# A nanobody loop on orotate phosphoribosyltransferase: worked steps at the interface

The most distinctive feature of this site is a bare aromatic ring: a phenylalanine on a helix of the target, orotate phosphoribosyltransferase from a Flavobacteriales bacterium. A nanobody is already modelled against it, and each step below asks what a change in the nanobody does. Every verdict on binding comes from a predicted score for the interface, and the structures are computed too; nothing here is measured.

Target sequence: MAIFNSPHIKTRVSAKRFFEKYSNLNNLKEILPTQIVDYKSTEKTCSFKIESFTEIQLELNEAIPYKKISLISKDYDLNISLNCFIEEEEEGKAIVYLEIDADVNFFTKSIVEKPLKNLLKTLSQKIKELK

Starting nanobody sequence: QVQLQESGGGLVQAGGSLRLSCAASGGTVSLNVMGWFRQAPGKEREFVAASISSVDSTYYADSVRGRFTISRDNAKNTVYLEMNSLKPEDTAVYYCAADRPIRFYIDRPEQYSFWGQGTQVTVSS

The two are predicted to dock like this:
């Protein structure tokens, strides 16, 4: 089990606005960093490639209004989740933090560690810059 | 159609060395992941080593770390396995495997799209 965390991100948008927009996976395209290519989506599913990796397919697993958006891998032999936690900080602003939970073996962890840490870093910056 | 052909197998005494080669043909774009698996009689196919070009990294099973070296010639789409300090336990059919993308489990045979026919390595005591 490997867990990758972003820092806590203070947003310029409310918890409600953040949740309502990004619980629709079509809207994630707006905040994708350059490592993500071939992004395709519906409201509840998405697929993409990270750099030279094979395509990843995710689906919306859990959406707790104004508090959590959770995506899980659709591939039965890949056990990865992306969790977005949202907390109200002040009126009109939120604290957001991201977690990637990868239930992978030693080799896979060593292969994905740098790409996933980089992804979290760049995605966090995109979220911080939202208006 | 990508085809992989292994060579260099044979009989060697314990403590000896062998160098395996695997040439990829088919005239297609470079294979990002190339590696070796082996299968001893009565056992499942097990991971030996892999090389991933895009991240310039190599990976080894614990049983061969320090004794085997994987290397590549990307211009020839060829991967090599230099096997030193061979033991009777290394006796197996060695298979070359490859894929274009990086998949999430490089140590799993089902994650590789292309396979060679195998070459026998026998280490006598």
């Amino acid at each position: 089990m490997a867990i990758f965390n972003s820092p806590h991100i203070k947003t310029r948008v409310s918890a409600k606005r953040f949740f309502e927009k990004y619980s629709n996976l079509n809207n994630l395209k707006e905040i994708l960093p350059t490592q993500i290519v071939d992004y395709k989506s519906t409201e509840k599913t998405c697929s993409f490639k990270i750099e030279s990796f094979t395509e990843i397919q995710l689906e919306l697993n859990e959406a707790i209004p104004y508090k959590k958006i959770s995506l899980i891998s659709k591939d039965y032999d890949l056990n990865i989740s992306l969790n977005c936690f949202i907390e109200e900080e002040e009126e009109g602003k939120a604290i957001v933090y991201l977690e990637i939970d990868a239930d992978v073996n030693f080799f896979t962890k060593s292969i994905v560690e740098k790409p996933l840490k980089n992804l979290l870093k760049t995605l966090s910056q995109k979220i911080k810059e939202l208006k | 159609q990508v085809q992989l052909q292994e060579s260099g197998g044979g009989l060697v005494q314990a403590g000896g060395s062998l160098r395996l080669s695997c040439a990829a043909s088919g005239g297609t774009v470079s294979l990002n992941v190339m590696g070796w698996f082996r299968q001893a009689p009565g056992k499942e196919r097990e991971f030996v080593a892999a090389s991933i070009s895009s991240v310039d990294s190599t990976y080894y099973a614990d049983s061969v770390r320090g004794r085997f070296t994987i290397s590549r010639d990307n211009a020839k789409n060829t991967v090599y396995l230099e096997m030193n300090s061979l033991k009777p336990e290394d006796t197996a059919v060695y298979y070359c495997a490859a894929d274009r993308p990086i998949r999430f489990y490089i140590d799993r045979p089902e994650q590789y799209s292309f396979w060679g026919q195998g070459t026998q390595v026998t280490v006598s005591s």

Numbering simply counts along each chain, so the nanobody's numbers do not follow an antibody scheme.

The phenylalanine is target F107. In the starting model, four nanobody residues pack against it: F47 from the framework, Y59 from CDR2, and I106 and D107 from CDR3. Nearby, target I111 offers another nonpolar surface. The rest of CDR3 runs along two target loops, one holding S52, F53 and T54, the other D77 and L78. Each step starts from the parent sequence, meaning the best design so far.

## The D77 and L78 edge and its surroundings

Problem, step 1: Y59 in CDR2 becomes arginine and Y105 in CDR3 becomes serine. How do Y59R and Y105S together affect the design?

Solution: The pair is computed to be strongly unfavorable, and the parent sequence stays. In the parent, Y59 packs on target F107 and I111. Y105 packs on target D77, L78, V104 and T108, and its side chain hydrogen-bonds to the backbone of D77. Neither new residue is placed with confidence, so its contacts can't be described. A likely factor is that serine is too small to replace the tyrosine ring, but the two substitutions are not separated.

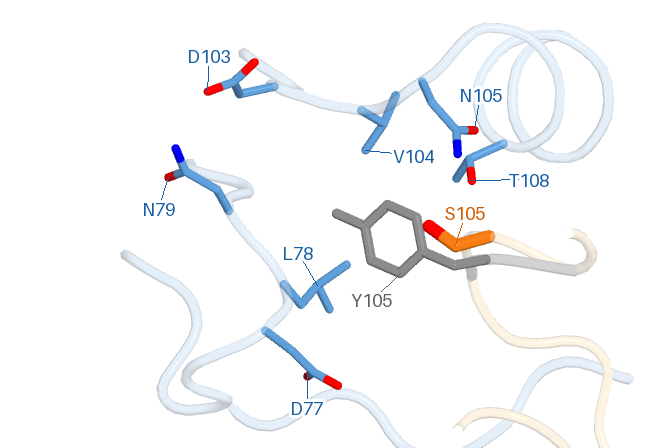
Y105S laid onto the earlier design's pose, with the old side chain in gray, the new one in orange and target residues including D77, L78, N105 and T108 in blue. In every panel, a dashed line is a polar contact in that particular model; the description keeps to bonds found in a majority of the models.

Problem, step 2: Two neighbors in CDR3 change, F104W and Y105Q. What do a larger aromatic at 104 and an amide at 105 do?

Solution: Predicted affinity decreases, and neither substitution is kept. F104 in the parent packs on target F53, T54, I56, L78 and V112, while its backbone hydrogen-bonds to T108. Y105 has the D77 and L78 contacts described above. The model does not settle on a reliable position for either replacement. Glutamine lacks an aromatic ring, which may cost contact at 105, though the tryptophan could be equally responsible.

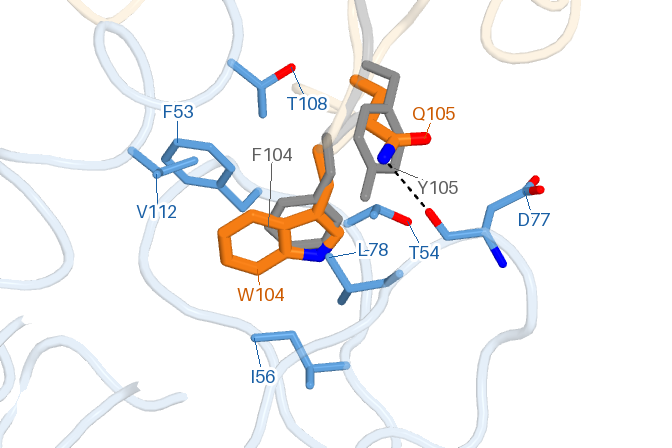
F104W and Y105Q, drawn with target residues F53, T54, I56, D77, L78, T108 and V112.

Problem, step 3: P101I and Y105E are made together in CDR3. How does the design respond to a branched nonpolar residue at 101 and an acid at 105?

Solution: The result is a large predicted loss, so the parent sequence is unchanged. P101 had packed on target T54, and Y105 had both packed on D77 and bonded to its backbone. The modelled placement of the new side chains is too uncertain to read. One plausible reason is charge: glutamate is negative, and so is target D77. The part played by P101I remains unknown.

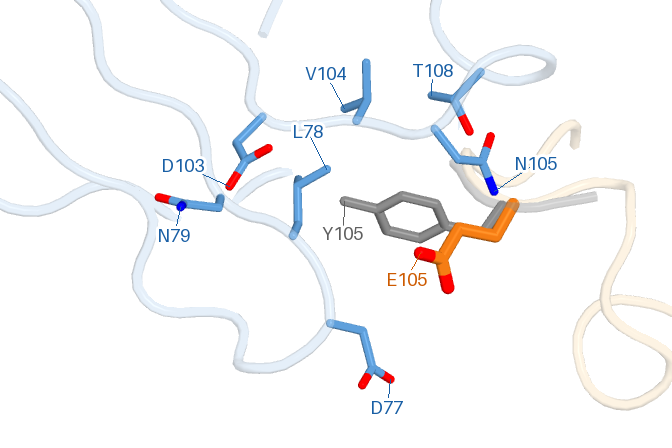
Y105E, drawn with target residues that include D77, L78, D103, N105 and T108.

Problem, step 4: P101V and R103T both fall where CDR3 meets target T54. What happens when the two change at once?

Solution: This double substitution underperforms the parent by a wide margin in silico and is dropped. Previously P101 packed on T54, and R103 both packed on that threonine and hydrogen-bonded to it. No trustworthy position emerges for V101 or T103. Threonine is much shorter than arginine, so it probably offers less surface to T54, but the loss can't be divided between the two positions.

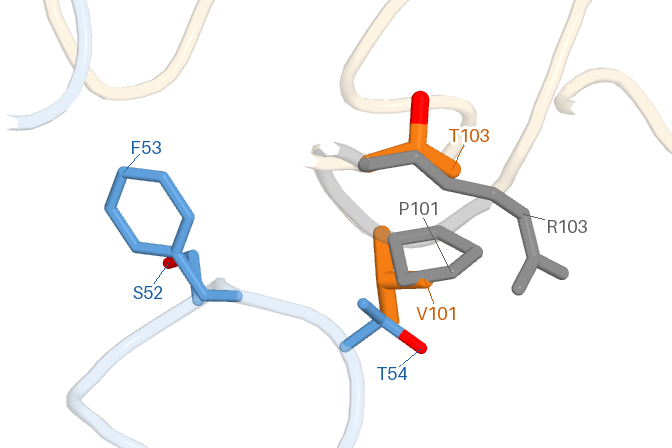
P101V and R103T, drawn with target residues S52, F53 and T54.

Problem, step 5: Y59L in CDR2 is paired with Y105F in CDR3. What follows when both tyrosines give way to nonpolar residues?

Solution: The pair outperforms the parent in silico, and both substitutions are carried forward. The contacts don't explain the gain, because they shrink. L59 packs on target I111 but no longer on F107. F105 keeps its packing on D77 and L78 but gives up V104, T108 and the hydrogen bond to the D77 backbone. Perhaps nonpolar side chains suit these surfaces better than hydroxyl-bearing ones. Which of the two matters more is not resolved.

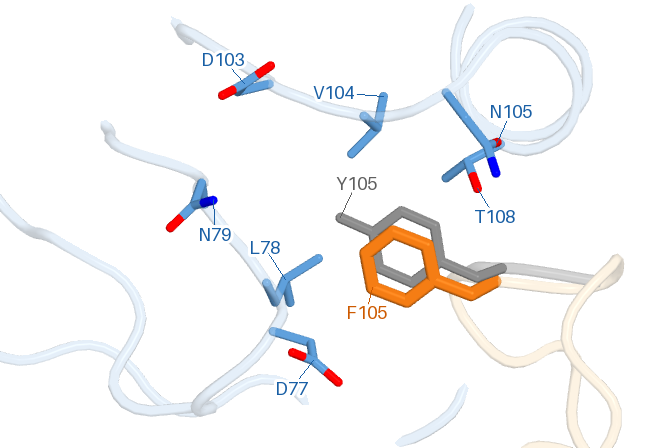
Y105F, drawn with target residues that include D77, L78, V104, N105 and T108.

Problem, step 6: In the new parent sequence, R103K keeps a positive charge in CDR3 while F105L swaps an aromatic for a smaller nonpolar residue. How does the pair fare?

Solution: It is computed to be unfavorable, and the parent keeps R103 and F105. K103 still packs on target T54, just as R103 did. L105 holds on to D77 but loses L78. Leucine is smaller than phenylalanine and has no ring, which may explain the narrower contact. Since both positions moved, the lysine can't be cleared of blame.

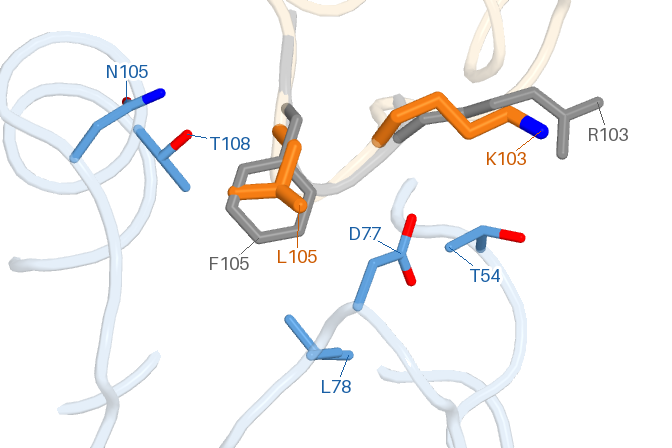
R103K and F105L, drawn with target residues T54, D77, L78, N105 and T108.

Problem, step 7: F105M is made alone. Can a long, nonaromatic side chain stand in for phenylalanine at this CDR3 position?

Solution: Predicted affinity decreases, and F105 stays. This time the loss belongs to one substitution. M105 leaves target D77 and L78 and packs on N105 instead. Elsewhere, nanobody R103 picks up a hydrogen bond to target T54, yet that does not offset the loss. The likely reason is the missing aromatic ring.

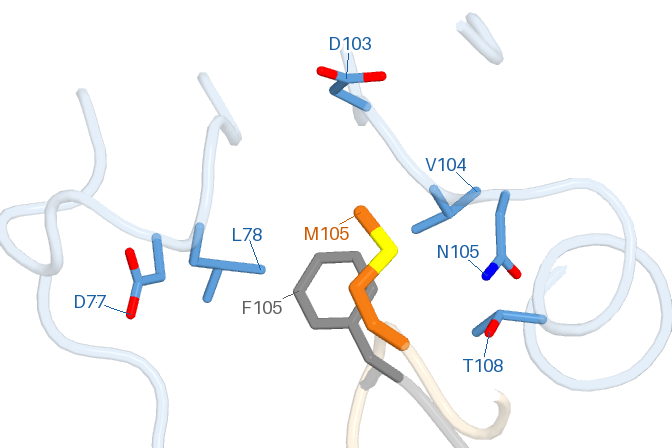
F105M, drawn with target residues D77, L78, D103, V104, N105 and T108.

## From the T54 loop to the F107 helix

Problem, step 8: P101S and R108H change two CDR3 positions, one near target T54 and one near D77. What is their joint effect?

Solution: A large loss is predicted, and the parent sequence remains as it was. P101 had been packing on T54, whereas R108 made only marginal contact with D77. The replacements have no dependable modelled positions. Histidine usually carries less positive charge than arginine, which may make it a poorer partner for the acidic D77. P101S could matter as much or more.

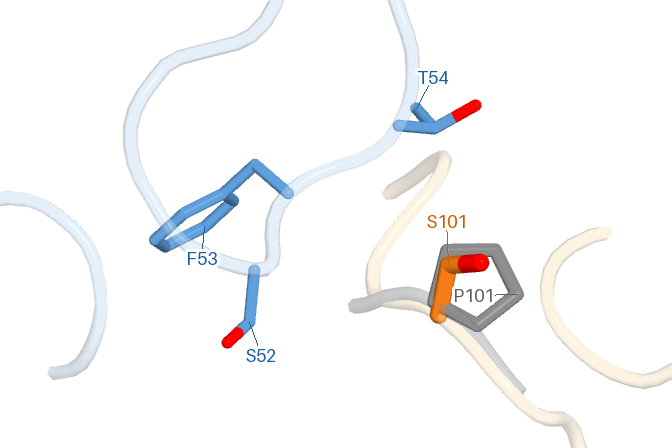
P101S laid onto the earlier design's pose, with target residues S52, F53 and T54.

Problem, step 9: V55L lengthens a nonpolar side chain in CDR2, and D107E lengthens an acid in CDR3. What do these two modest extensions do?

Solution: Together they give a predicted gain, and both join the parent sequence. V55 had no lasting contact with the target; L55 packs on target I111. E107 does what D107 did, hydrogen-bonding to target N105 and packing on F107. One contact is lost, the packing of nanobody F104 on T108. The larger nonpolar leucine is a plausible source of the gain, but the pair is not split, so D107E may contribute.

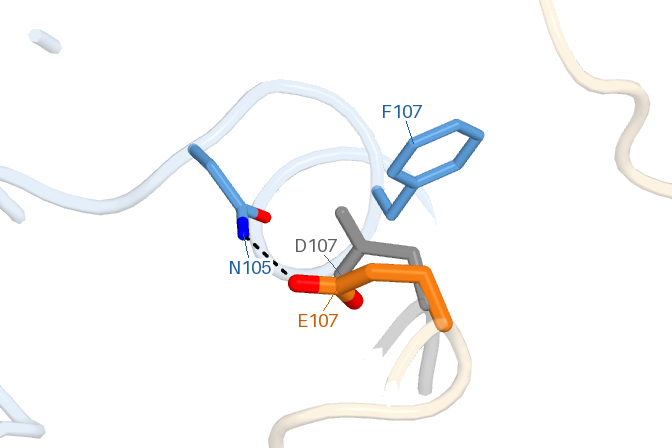
D107E, drawn with target residues N105 and F107.

Problem, step 10: I106P is a single substitution in CDR3, close to the target's F107. What does proline do there?

Solution: Proline is computed to be favorable, and it is carried forward. In the current parent, I106 only grazes target F107; P106 packs on both F107 and I111. Nanobody R108 also comes to pack on D77. Nothing else changed in the sequence, so the gain belongs to I106P. Part of it may come indirectly, from bringing the positive R108 against the negative D77.

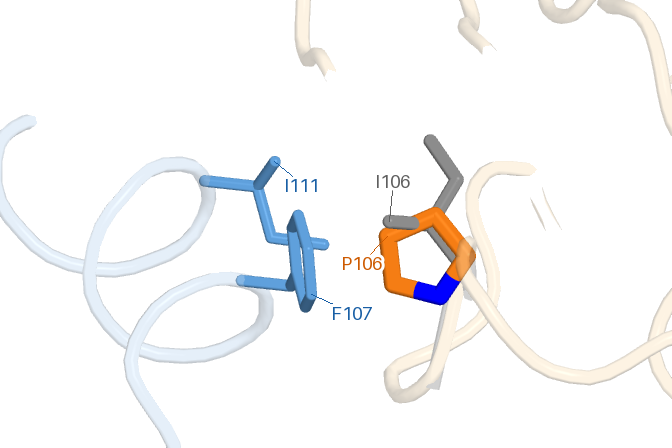
I106P, drawn with target residues F107 and I111.

## The F53 and T54 loop and its neighbors

Problem, step 11: I102L and F104H are introduced together in CDR3. How does the design take a reshaped nonpolar residue and a polar ring?

Solution: The pair falls far below the parent in silico and is not kept. I102 packs on target S52 and F53, and its backbone hydrogen-bonds with the backbones of S52 and T54. F104 packs on F53, T54, I56, L78 and V112, with a backbone hydrogen bond to T108. The model gives no clear view of either new side chain. Histidine is more polar than phenylalanine and so probably suits these largely nonpolar neighbors less well. The leucine's share is unknown.

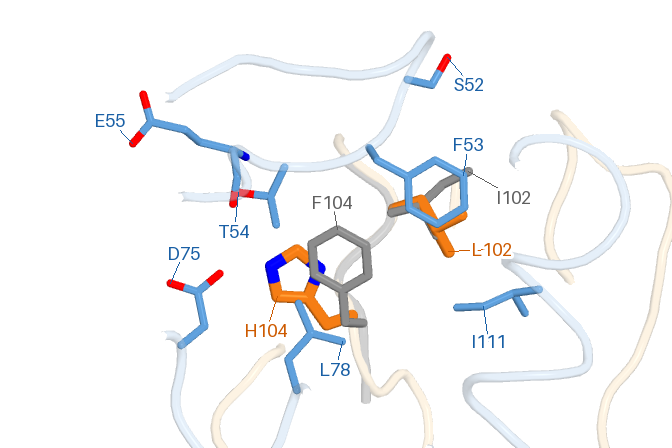
I102L and F104H laid onto the earlier design's pose, with target residues that include S52, F53, T54, L78 and I111.

Problem, step 12: L55V shortens the CDR2 side chain again, while R103L replaces a charged CDR3 residue with a nonpolar one. What is the result?

Solution: Predicted affinity decreases sharply, and L55 and R103 are retained. L55 had packed on target F53 and I111; V55 makes only slight contact with I111 and P115. R103 had packed on T54, but L103 scarcely meets T54 or I111. Nanobody P106 also loses its packing on F107. Valine's smaller size may account for the weaker CDR2 contact, though the two losses can't be weighed separately.

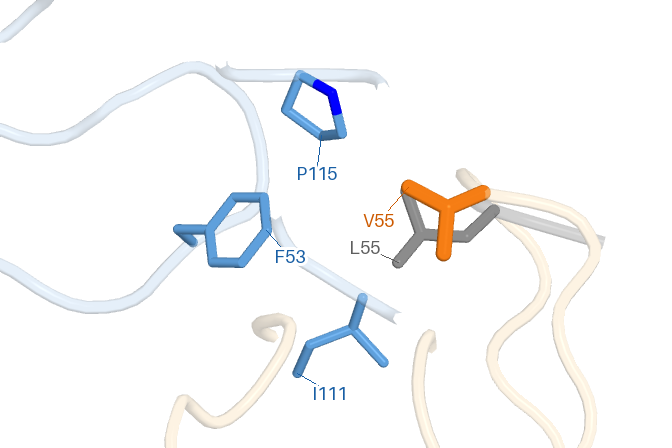
L55V, drawn with target residues F53, I111 and P115.

Problem, step 13: I102F puts an aromatic ring against the F53 loop, and Q111G removes a side chain further along CDR3. How does this pair do?

Solution: It is computed to be strongly unfavorable, so neither substitution is adopted. I102 has the packing and backbone hydrogen bonds already described, while Q111 has no lasting contact with the target. Neither replacement can be located with confidence. Phenylalanine is bulkier than isoleucine and may not fit beside S52 and F53. From this step alone, some effect of Q111G can't be excluded.

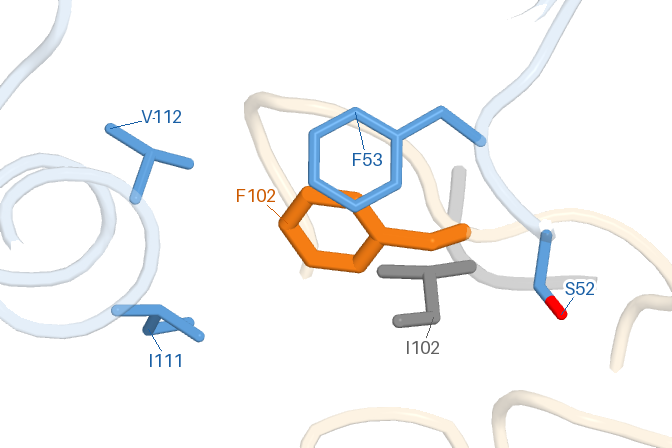
I102F, drawn with target residues S52, F53, I111 and V112.

Problem, step 14: I102G and P106A trim two CDR3 side chains at once. What does the loss of bulk do?

Solution: A large predicted loss follows, and the parent sequence stands. I102 packs on target S52 and F53, and P106 on F107 and I111. The predicted structure leaves both new residues unresolved. Glycine has no side chain with which to replace isoleucine's nonpolar contact, a likely contributor, but P106A may add to the damage.

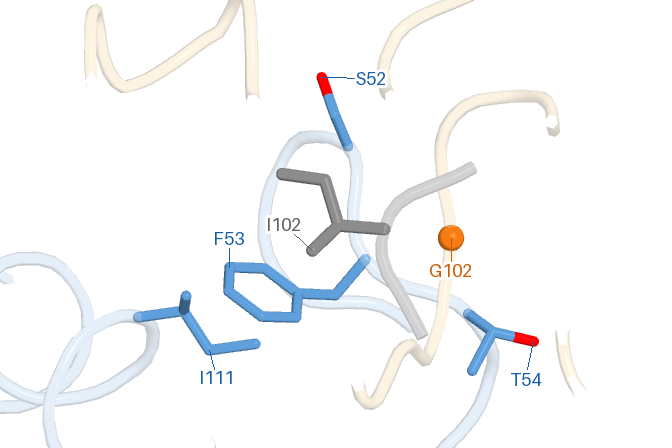
I102G laid onto the earlier design's pose, with target residues S52, F53, T54 and I111.

Problem, step 15: P101R, made alone, places a long positive side chain at the T54 loop. What does the extra reach bring?

Solution: It underperforms the parent in silico, and P101 stays. The contacts actually multiply: R101 packs on target K49, S52, F53 and T54, and its side chain hydrogen-bonds to the backbones of E51 and F53. It also sits near K49, which is positive too. Repulsion between like charges may help explain why more contact does not mean a better prediction.

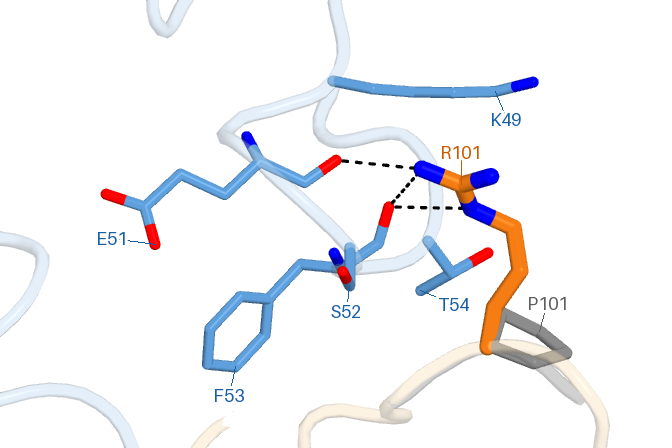
P101R, drawn with target residues K49, E51, S52, F53 and T54.

Problem, step 16: T28N swaps one polar residue for another in CDR1. Does the prediction respond?

Solution: Predicted affinity is essentially unchanged, and the parent keeps T28. Neither threonine nor asparagine has a lasting contact with the target, which fits the flat result.

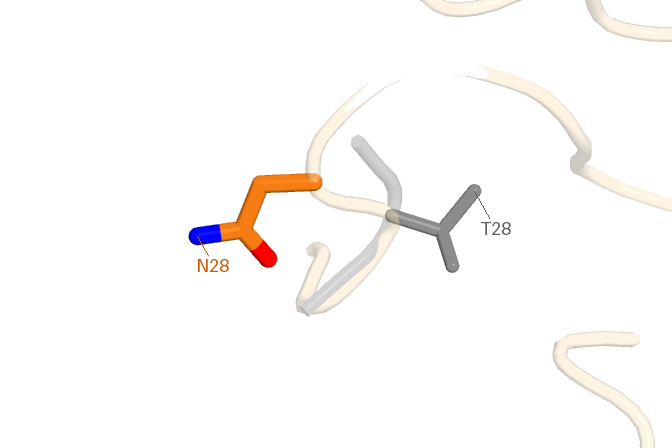
T28N, with no target residue close enough to be drawn.

Problem, step 17: I102F is made by itself, with Q111 left alone. What does phenylalanine do at 102 without a second substitution?

Solution: The single substitution brings a large predicted loss, and I102 remains. I102F is therefore enough to harm the prediction without Q111G. The new ring again has no reliable modelled position. Its greater bulk beside S52 and F53 remains the simplest explanation, offered as an inference.

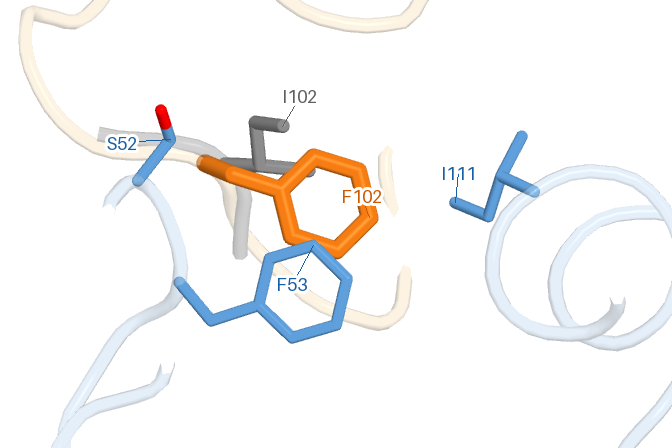
I102F, drawn with target residues S52, F53 and I111.

## The final parent sequence

The best design is the parent sequence reached with I106P. It differs from the start by V55L, Y59L, Y105F, I106P and D107E, and is predicted to be far better than the start.

Final nanobody sequence: QVQLQESGGGLVQAGGSLRLSCAASGGTVSLNVMGWFRQAPGKEREFVAASISSLDSTLYADSVRGRFTISRDNAKNTVYLEMNSLKPEDTAVYYCAADRPIRFFPERPEQYSFWGQGTQVTVSS

In its confidently modelled interface, L59 packs on both target F107 and I111, and R108 forms a salt bridge with D77.

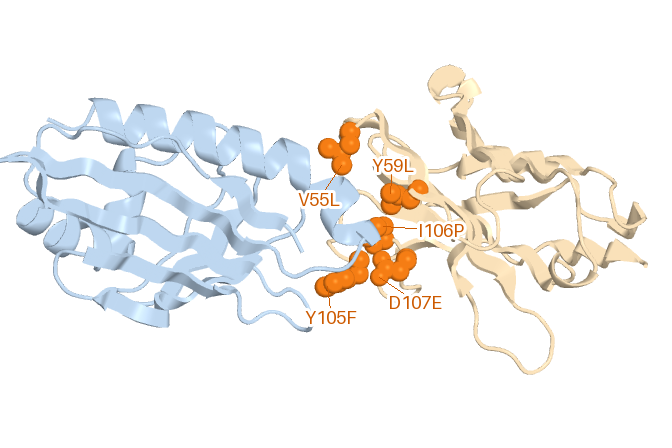
The whole final complex, with the target in pale blue, the binder in pale orange and the side chains that differ from the start as orange spheres.

## What this target wants from a binder

The predictions favor nonpolar side chains facing target F107 and I111. P106 has the clearest support, since it improves on isoleucine by itself. L55 and L59 fit the same pattern, but each arrived with a partner. F47 and I52 also pack here and were never varied.

At 105, beside D77 and L78, phenylalanine is favored. Methionine alone is worse; serine, glutamine, glutamate and leucine also lose, but only in pairs. An acid here is best avoided, given the negative D77. At 108, a positive residue suits D77, although histidine was tried only alongside P101S.

Along the F53 and T54 loop, the predictions favor keeping I102. Phenylalanine fails there alone, and leucine and glycine fail in pairs. P101 is also worth keeping: arginine is worse by itself, and extra positive charge near K49 looks risky. R103 and F104 lose whenever they are replaced, but always with a second substitution, so their individual importance is less certain. At 107, an acid that bonds to N105 and packs on F107 is a reasonable choice, with glutamate favored only as part of a pair.

Contact counts alone are a poor guide: P101R adds contacts and loses, while Y59L with Y105F sheds contacts and gains.